# Side-chain substitutions in a minibinder against Lsr2

The target is an Lsr2 family protein from Microbacterium.

Target sequence: MAIKHITHLVDDLDGTVLEEGDGKQITFSIEGRSYEIDLSDRNADKFYAAVAPFVDAARPVGRSTSASRRTRSSRRSSDIDLAAVREWARANGHTVSDRGRVPASVLEAYGAANS

Starting minibinder sequence: SPPSSAELDAAIAALRRFIRRLKAMRAAVRADKDLSPATRRRDVDNLDFLILVYSRVLERVIAEKNQ

Modelled complex:
Amino acid sequence: MAIKHITHLVDDLDGTVLEEGDGKQITFSIEGRSYEIDLSDRNADKFYAAVAPFVDAARPVGRSTSASRRTRSSRRSSDIDLAAVREWARANGHTVSDRGRVPASVLEAYGAANS
Amino acid sequence: SPPSSAELDAAIAALRRFIRRLKAMRAAVRADKDLSPATRRRDVDNLDFLILVYSRVLERVIAEKNQ
């Protein structure tokens, strides 16, 4: 008996058997746990569209070690890493808080020293 | 290696919390009278889709636990 084994992707959202060449496997994480989902091209596009506002608003993170965490800067201010600015400011005798807005004078001094 | 029962329980709890947050966001969008009708409809539709995706993931994790 000459039967070819043909494997079809199934859309994990609605159970649709996908045609050859249709579908994407999407990997995502929630609170440090990774998941995979197989979606039709149509549903994958809807997923990307639905998450895009959150991704656009989010700050990127690298994988943090358990011993330390590095927080990237507020999106409102610039692409400057505020944790690095505060650390530099303390080393150079400036008084800065651990949170909130960095004074403009400190930002200017940091930029002049690190340009 | 396969996740432990405790790891699956933690994943289920995290997914349930996230879905509750999405539903709360959807309720807030529905109630926001400052949004245009088109923006409100779009944002509700996007949240509905995310709730569906994460509910499906939750179903699969529950099924894995019960194997």

All structures and binding outcomes described here are computational predictions, computed rather than measured by experiment.

## The hydrophobic contacts

The first variant combined L15A in binder helix 1 with F49Q and V61L in helix 2. Leu15 had rested on target Ile30, Val61 on Tyr35, and Phe49 against Leu13, Asn43, Lys46 and Phe47. The variant was inferior by the score, and the starting design remained the current lead. No reliable pose emerged. Trading an aromatic ring for a polar amide may have cost packing, although the other substitutions could also have contributed.

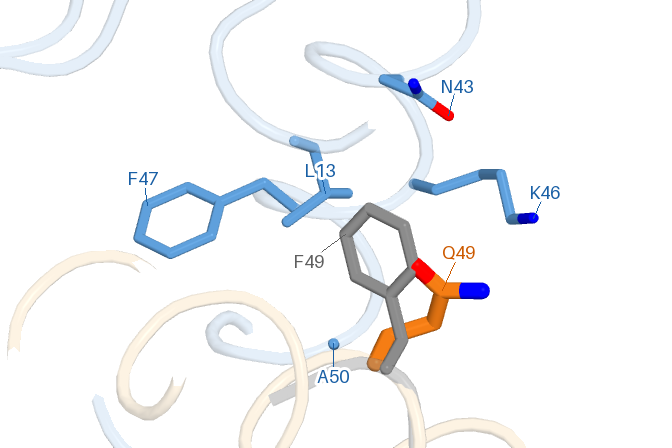
F49Q overlaid on the earlier pose near target Leu13, Asn43, Lys46 and Phe47, with the old side chain gray, the new one orange and target residues blue. Here and below, any dashes link polar atoms that lie close in one sampled model; some don't hold up in repeat predictions, and the text doesn't count them.

L50Y, L52W and V53I enlarged neighboring side chains on helix 2. Leu50 had contacted target Phe47, Ala50 and Phe54, Leu52 had touched Leu13, and Val53 had met Leu13 and Phe47. The calculation disfavored the combination, which was not kept. Its placement was again uncertain, perhaps because the added bulk crowded a closely fitted surface.

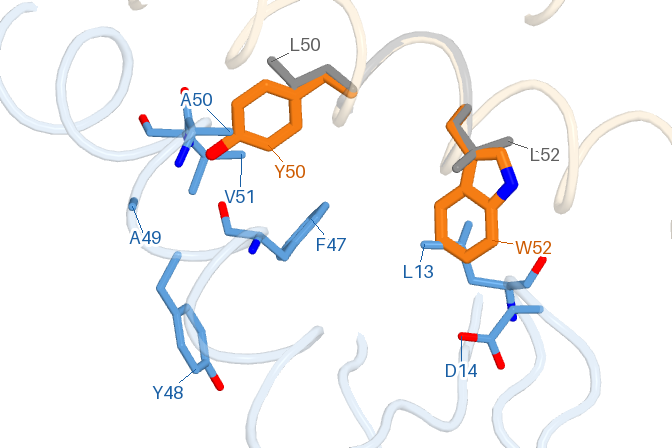
L50Y and L52W overlaid on the earlier pose near target Leu13, Phe47 and Ala50.

## Helix 1 and the interface margins

The next variant carried R21M in helix 1, with R42T and L52R in helix 2. Neither original arginine had a consistent partner, while Leu52 lay against target Leu13. This design was far superior by the score and became the current lead, carrying all three substitutions forward. Met21 grazed target Phe54, Thr42 made no lasting contact, and Arg52 still packed on Leu13, presumably through its aliphatic stem. These modest changes did not explain so large a gain, and no single substitution could be credited.

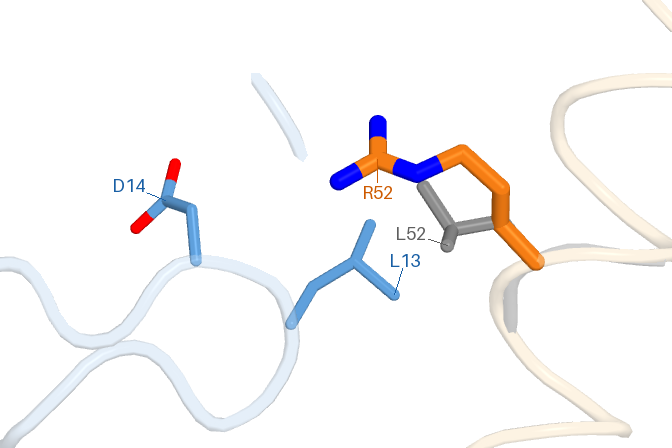
L52R beside target Leu13 and Asp14.

M21K placed a charge where binder Met21 had lightly touched target Phe54. The result was expected to be a much weaker binder and was discarded. The pose moved: Lys21 lay against target Ala113 and Asn114, hydrogen bonding to the latter, while binder Arg60 gained packing on Asp12. An uncharged side chain probably suited the edge of the Phe54 patch better.

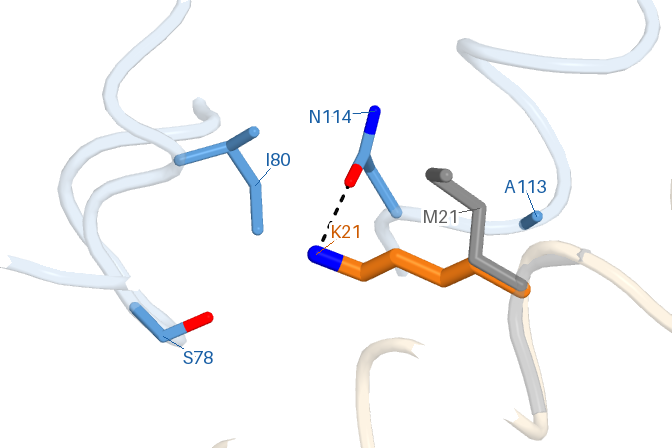
M21K near target Ala113 and Asn114, with the old binder overlaid on the new pose.

R17D reversed the charge of binder Arg17, which had formed a salt bridge with target Glu31. The calculation strongly disfavored it. In an altered pose, Asp17 only brushed target Leu82, and binder Ala11 lost its contact with Arg33. Loss of the ion pair, compounded by repulsion from Glu31, was the likely cause.

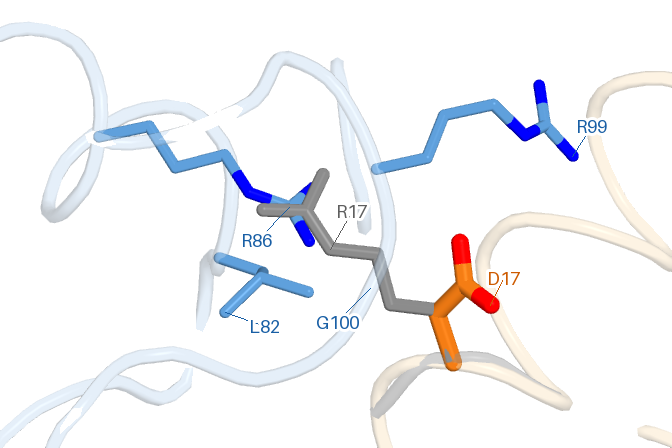
R17D near target Leu82 and Arg86, with the old binder overlaid on the new pose.

Another variant combined R17N with L22I and M25I, replacing the partner of target Glu31 and two helix 1 residues that packed on Phe54. It was expected to be a weaker binder, so the current lead stood. As the pose shifted, Asn17 and Ile22 were left without stable contacts, although Ile25 held on to target Phe54 and binder Leu47 joined it. The missing salt bridge was again a plausible cost, but it could not be separated from the effects of the branched isoleucines.

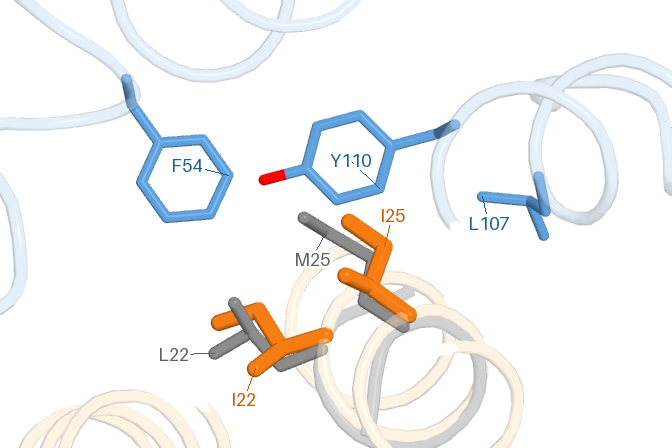
M25I and L22I near target Phe54, Leu107 and Tyr110, with the old binder overlaid on the new pose.

## Helix 2 and the target's aromatic residues

F49N alone replaced the binder ring that had lain among target Leu13, Asn43, Lys46 and Phe47. By the score, this variant was far inferior. It could not be placed on the target with confidence. Asparagine was probably too small and polar to cover this surface, in keeping with the earlier combination that included glutamine here.

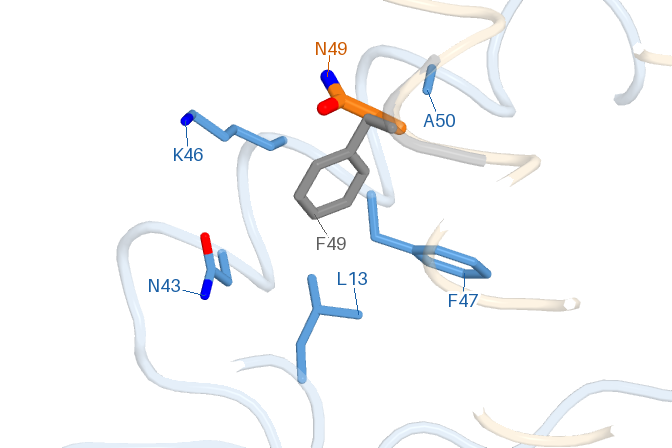
F49N overlaid on the earlier pose near target Leu13, Asn43, Lys46 and Phe47.

V57Y introduced a ring where binder Val57 had packed on Tyr35, in a target strand. A much weaker binder was predicted, and valine was retained. Tyr57 reached target Phe28, Tyr35 and Glu36 and hydrogen bonded to the Glu36 backbone, but the binder moved. The extra contacts may therefore have come at the expense of fit elsewhere.

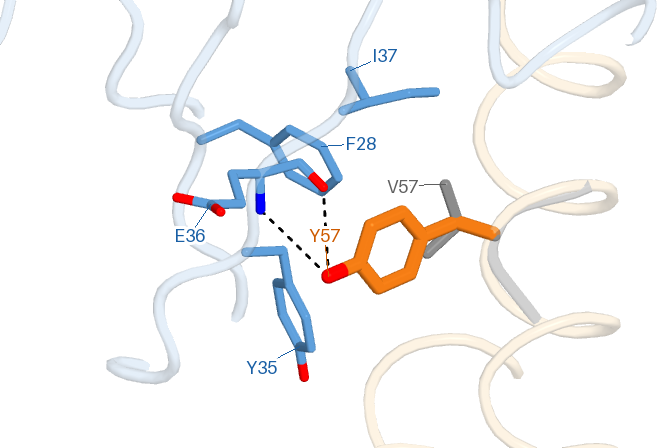
V57Y near target Phe28, Tyr35 and Glu36, with the old binder overlaid on the new pose.

R17F, V57F and E64W introduced aromatic residues together. Arg17 had paired with target Glu31, Val57 had rested on Tyr35, and Glu64 had just reached Arg33. The combination was heavily disfavored by the calculation and gave no trustworthy pose. It repeated two suspected liabilities, loss of the Arg17 charge and bulk at position 57, leaving the effect of Trp64 unknown.

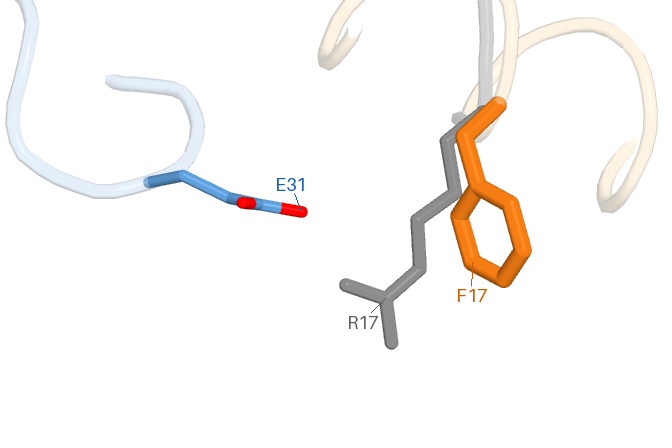
R17F overlaid on the earlier pose beside target Glu31.

## The strands and the Glu31 loop

E7I removed a charge near the start of helix 1, where Glu7 had skimmed target Arg33. The score was essentially unchanged, and the substitution was not adopted. Ile7 made similarly faint contact, suggesting that this position was too peripheral to matter much.

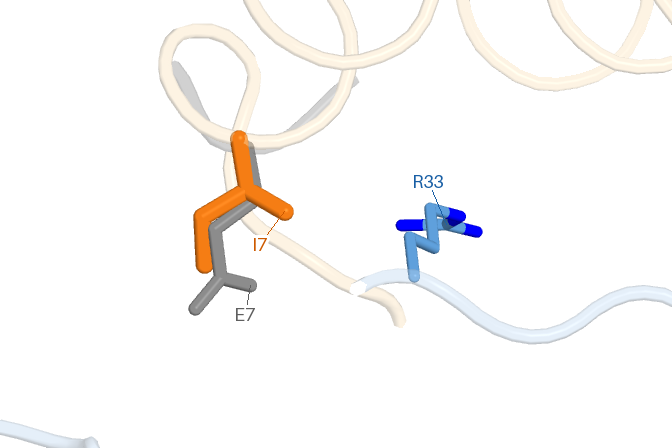
E7I beside target Arg33.

Y54I changed the helix 2 tyrosine that had packed against target Phe28 and Ile30. The calculation favored this variant, and it became the current lead. Ile54 kept both partners in a shifted pose. A smaller, wholly nonpolar side chain may have let the helix settle more comfortably against the strands, though the contacts alone did not establish this.

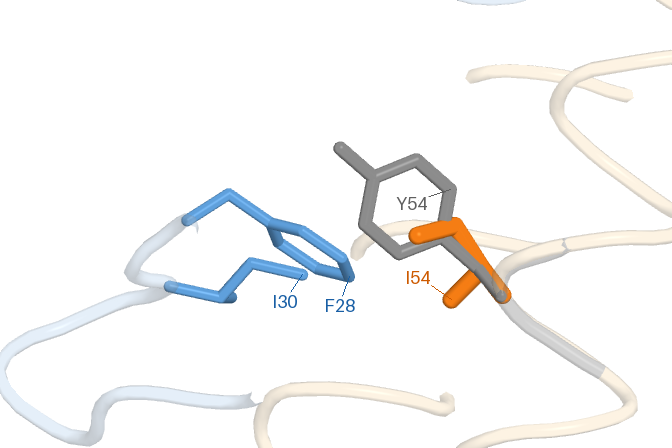
Y54I against target Phe28 and Ile30, with the old binder overlaid on the new pose.

L15N put an amide in place of binder Leu15, which by now packed on target Tyr35. Predicted binding stayed about the same, and leucine was kept. Asn15 hydrogen bonded to Tyr35, and a change of pose brought binder Val57 against Phe28. These gains may have offset the lost leucine packing.

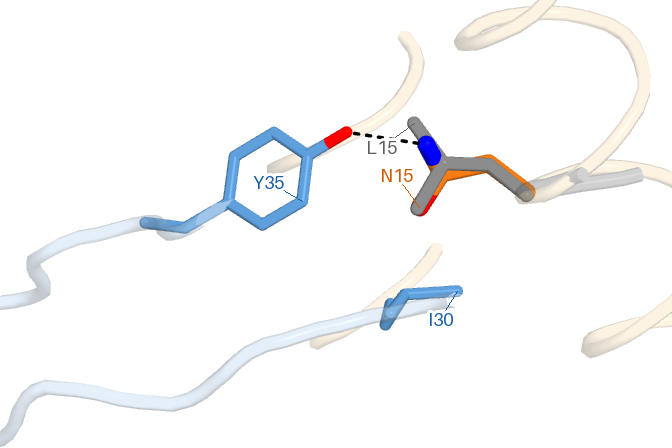
L15N near target Ile30 and Tyr35, with the old binder overlaid on the new pose.

A14R lengthened binder Ala14, which had sat against target Glu31. The calculation showed no clear preference, leaving the current lead in place. Arg14 preserved the packing and added a salt bridge to Glu31. With binder Arg17 already serving that carboxylate in the lead, another cation probably had little to offer.

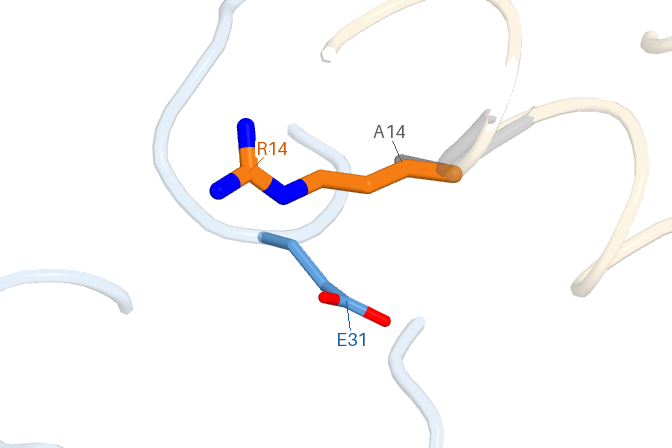
A14R beside target Glu31, with the old binder overlaid on the new pose.

F18W, D34E and R52H were made together. Phe18 in helix 1 had contacted target Ile30, Asp34 in the binder's loop had no regular partner, and Arg52 had lain on Leu13. The variant scored level with the current lead and was not taken forward. Trp18 and His52 kept their predecessors' partners, and Glu34 remained unengaged. Binder Leu15 gained target Ile30 while Ile54 lost Phe28, suggesting that packing had merely been redistributed.

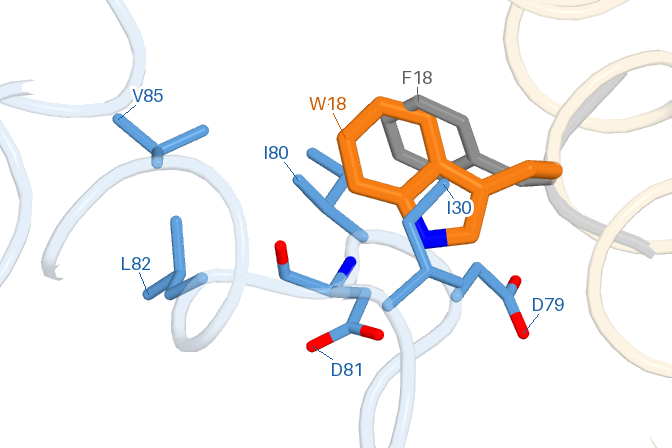
F18W near target Ile30, Ile80 and Leu82, with the old binder overlaid on the new pose.

## The rim beside target Ala50

N46D added a negative charge to helix 2, where Asn46 had packed on target Ala50. It was neither favored nor disfavored, and was set aside. Asp46 kept that contact, while a shift in pose brought binder Met21 against target Arg86. The similar shapes of aspartate and asparagine probably preserved the local fit.

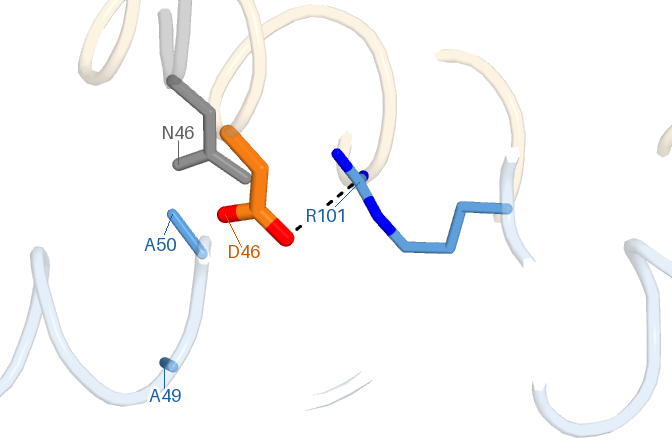
N46D near target Ala49, Ala50 and Arg101.

N46D was then combined with K33P in the binder's loop and L47Y in helix 2. Of the original residues, only Asn46 had a persistent contact, with target Ala50. Expected binding was again comparable, and the current lead was retained. The pose changed, and Asp46 added a salt bridge to target Arg101 while staying on Ala50; Pro33 and Tyr47 found no steady partners. The new ion pair brought no evident benefit, possibly because it was exposed to water.

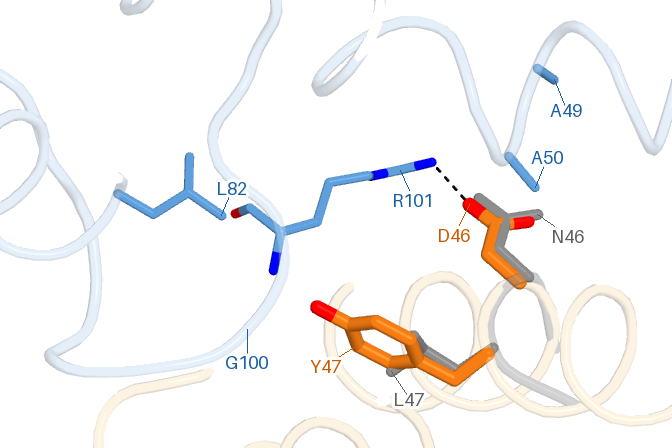
N46D and L47Y near target Ala50, Leu82 and Arg101.

N46R placed the opposite charge at the same binder position, where asparagine had met target Ala50. This variant too was about equal by the score and was not kept. Arg46 extended across target Ala49 and Ala50 in a shifted pose. Tolerance of either charge suggested a rim position with few chemical demands.

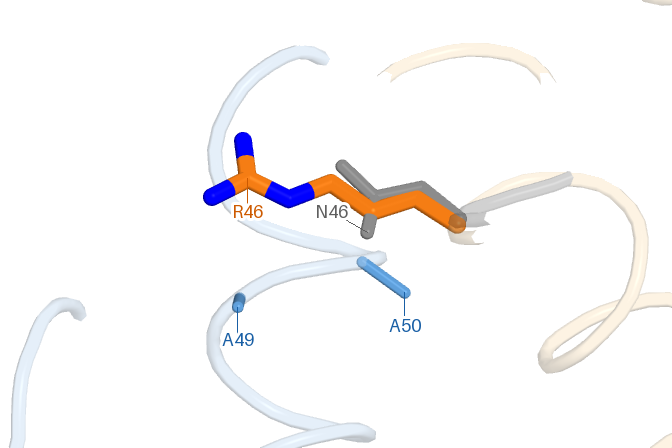
N46R beside target Ala49 and Ala50.

## What the target asks of a binder

The best design overall carried R21M, R42T, L52R and Y54I. It was far superior to the starting design by the score, and its interface was predicted with confidence.

Final minibinder sequence: SPPSSAELDAAIAALRRFIRMLKAMRAAVRADKDLSPATRRTDVDNLDFLIRVISRVLERVIAEKNQ

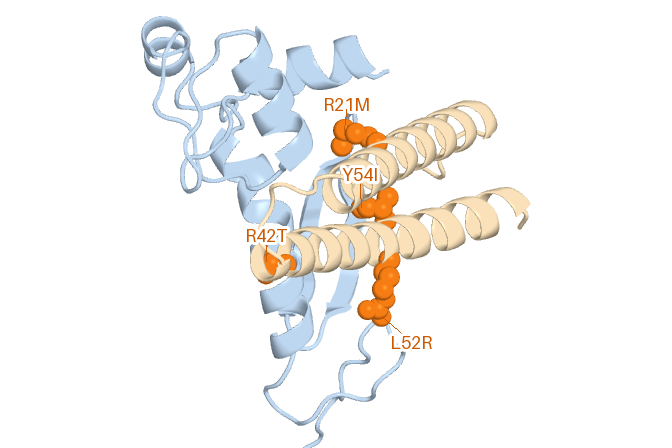
The final complex, with the target pale blue, the binder pale orange and side chains that differ from the start shown as orange spheres.

The predictions favored a hydrophobic face on binder helix 2, with side chains sized to their sites. Position 49 called for a large nonpolar group such as phenylalanine against target Leu13, Lys46 and Phe47. Binder Leu50 and Val53 extended the packing around target Phe47, and Met25 covered Phe54. Against the strands, compact residues were preferred: isoleucine over tyrosine at position 54, on target Phe28 and Ile30, and valine at position 57, on Tyr35.

Around this core, the calculations favored Arg17 opposite target Glu31, and methionine over lysine at binder position 21. Binder Arg56 and Arg60 also engaged target Asp12, and Glu64 paired with Arg33, although their individual contributions were never isolated. Binder positions 7, 14, 15 and 46 tolerated quite different side chains without gain.

The changes to avoid, according to the predictions, were a small polar residue at binder position 49, an aromatic ring at 57, lysine at 21, loss of the positive charge at 17, and combined enlargement of 50, 52 and 53. Additional hydrogen bonds and salt bridges did not by themselves improve predicted binding.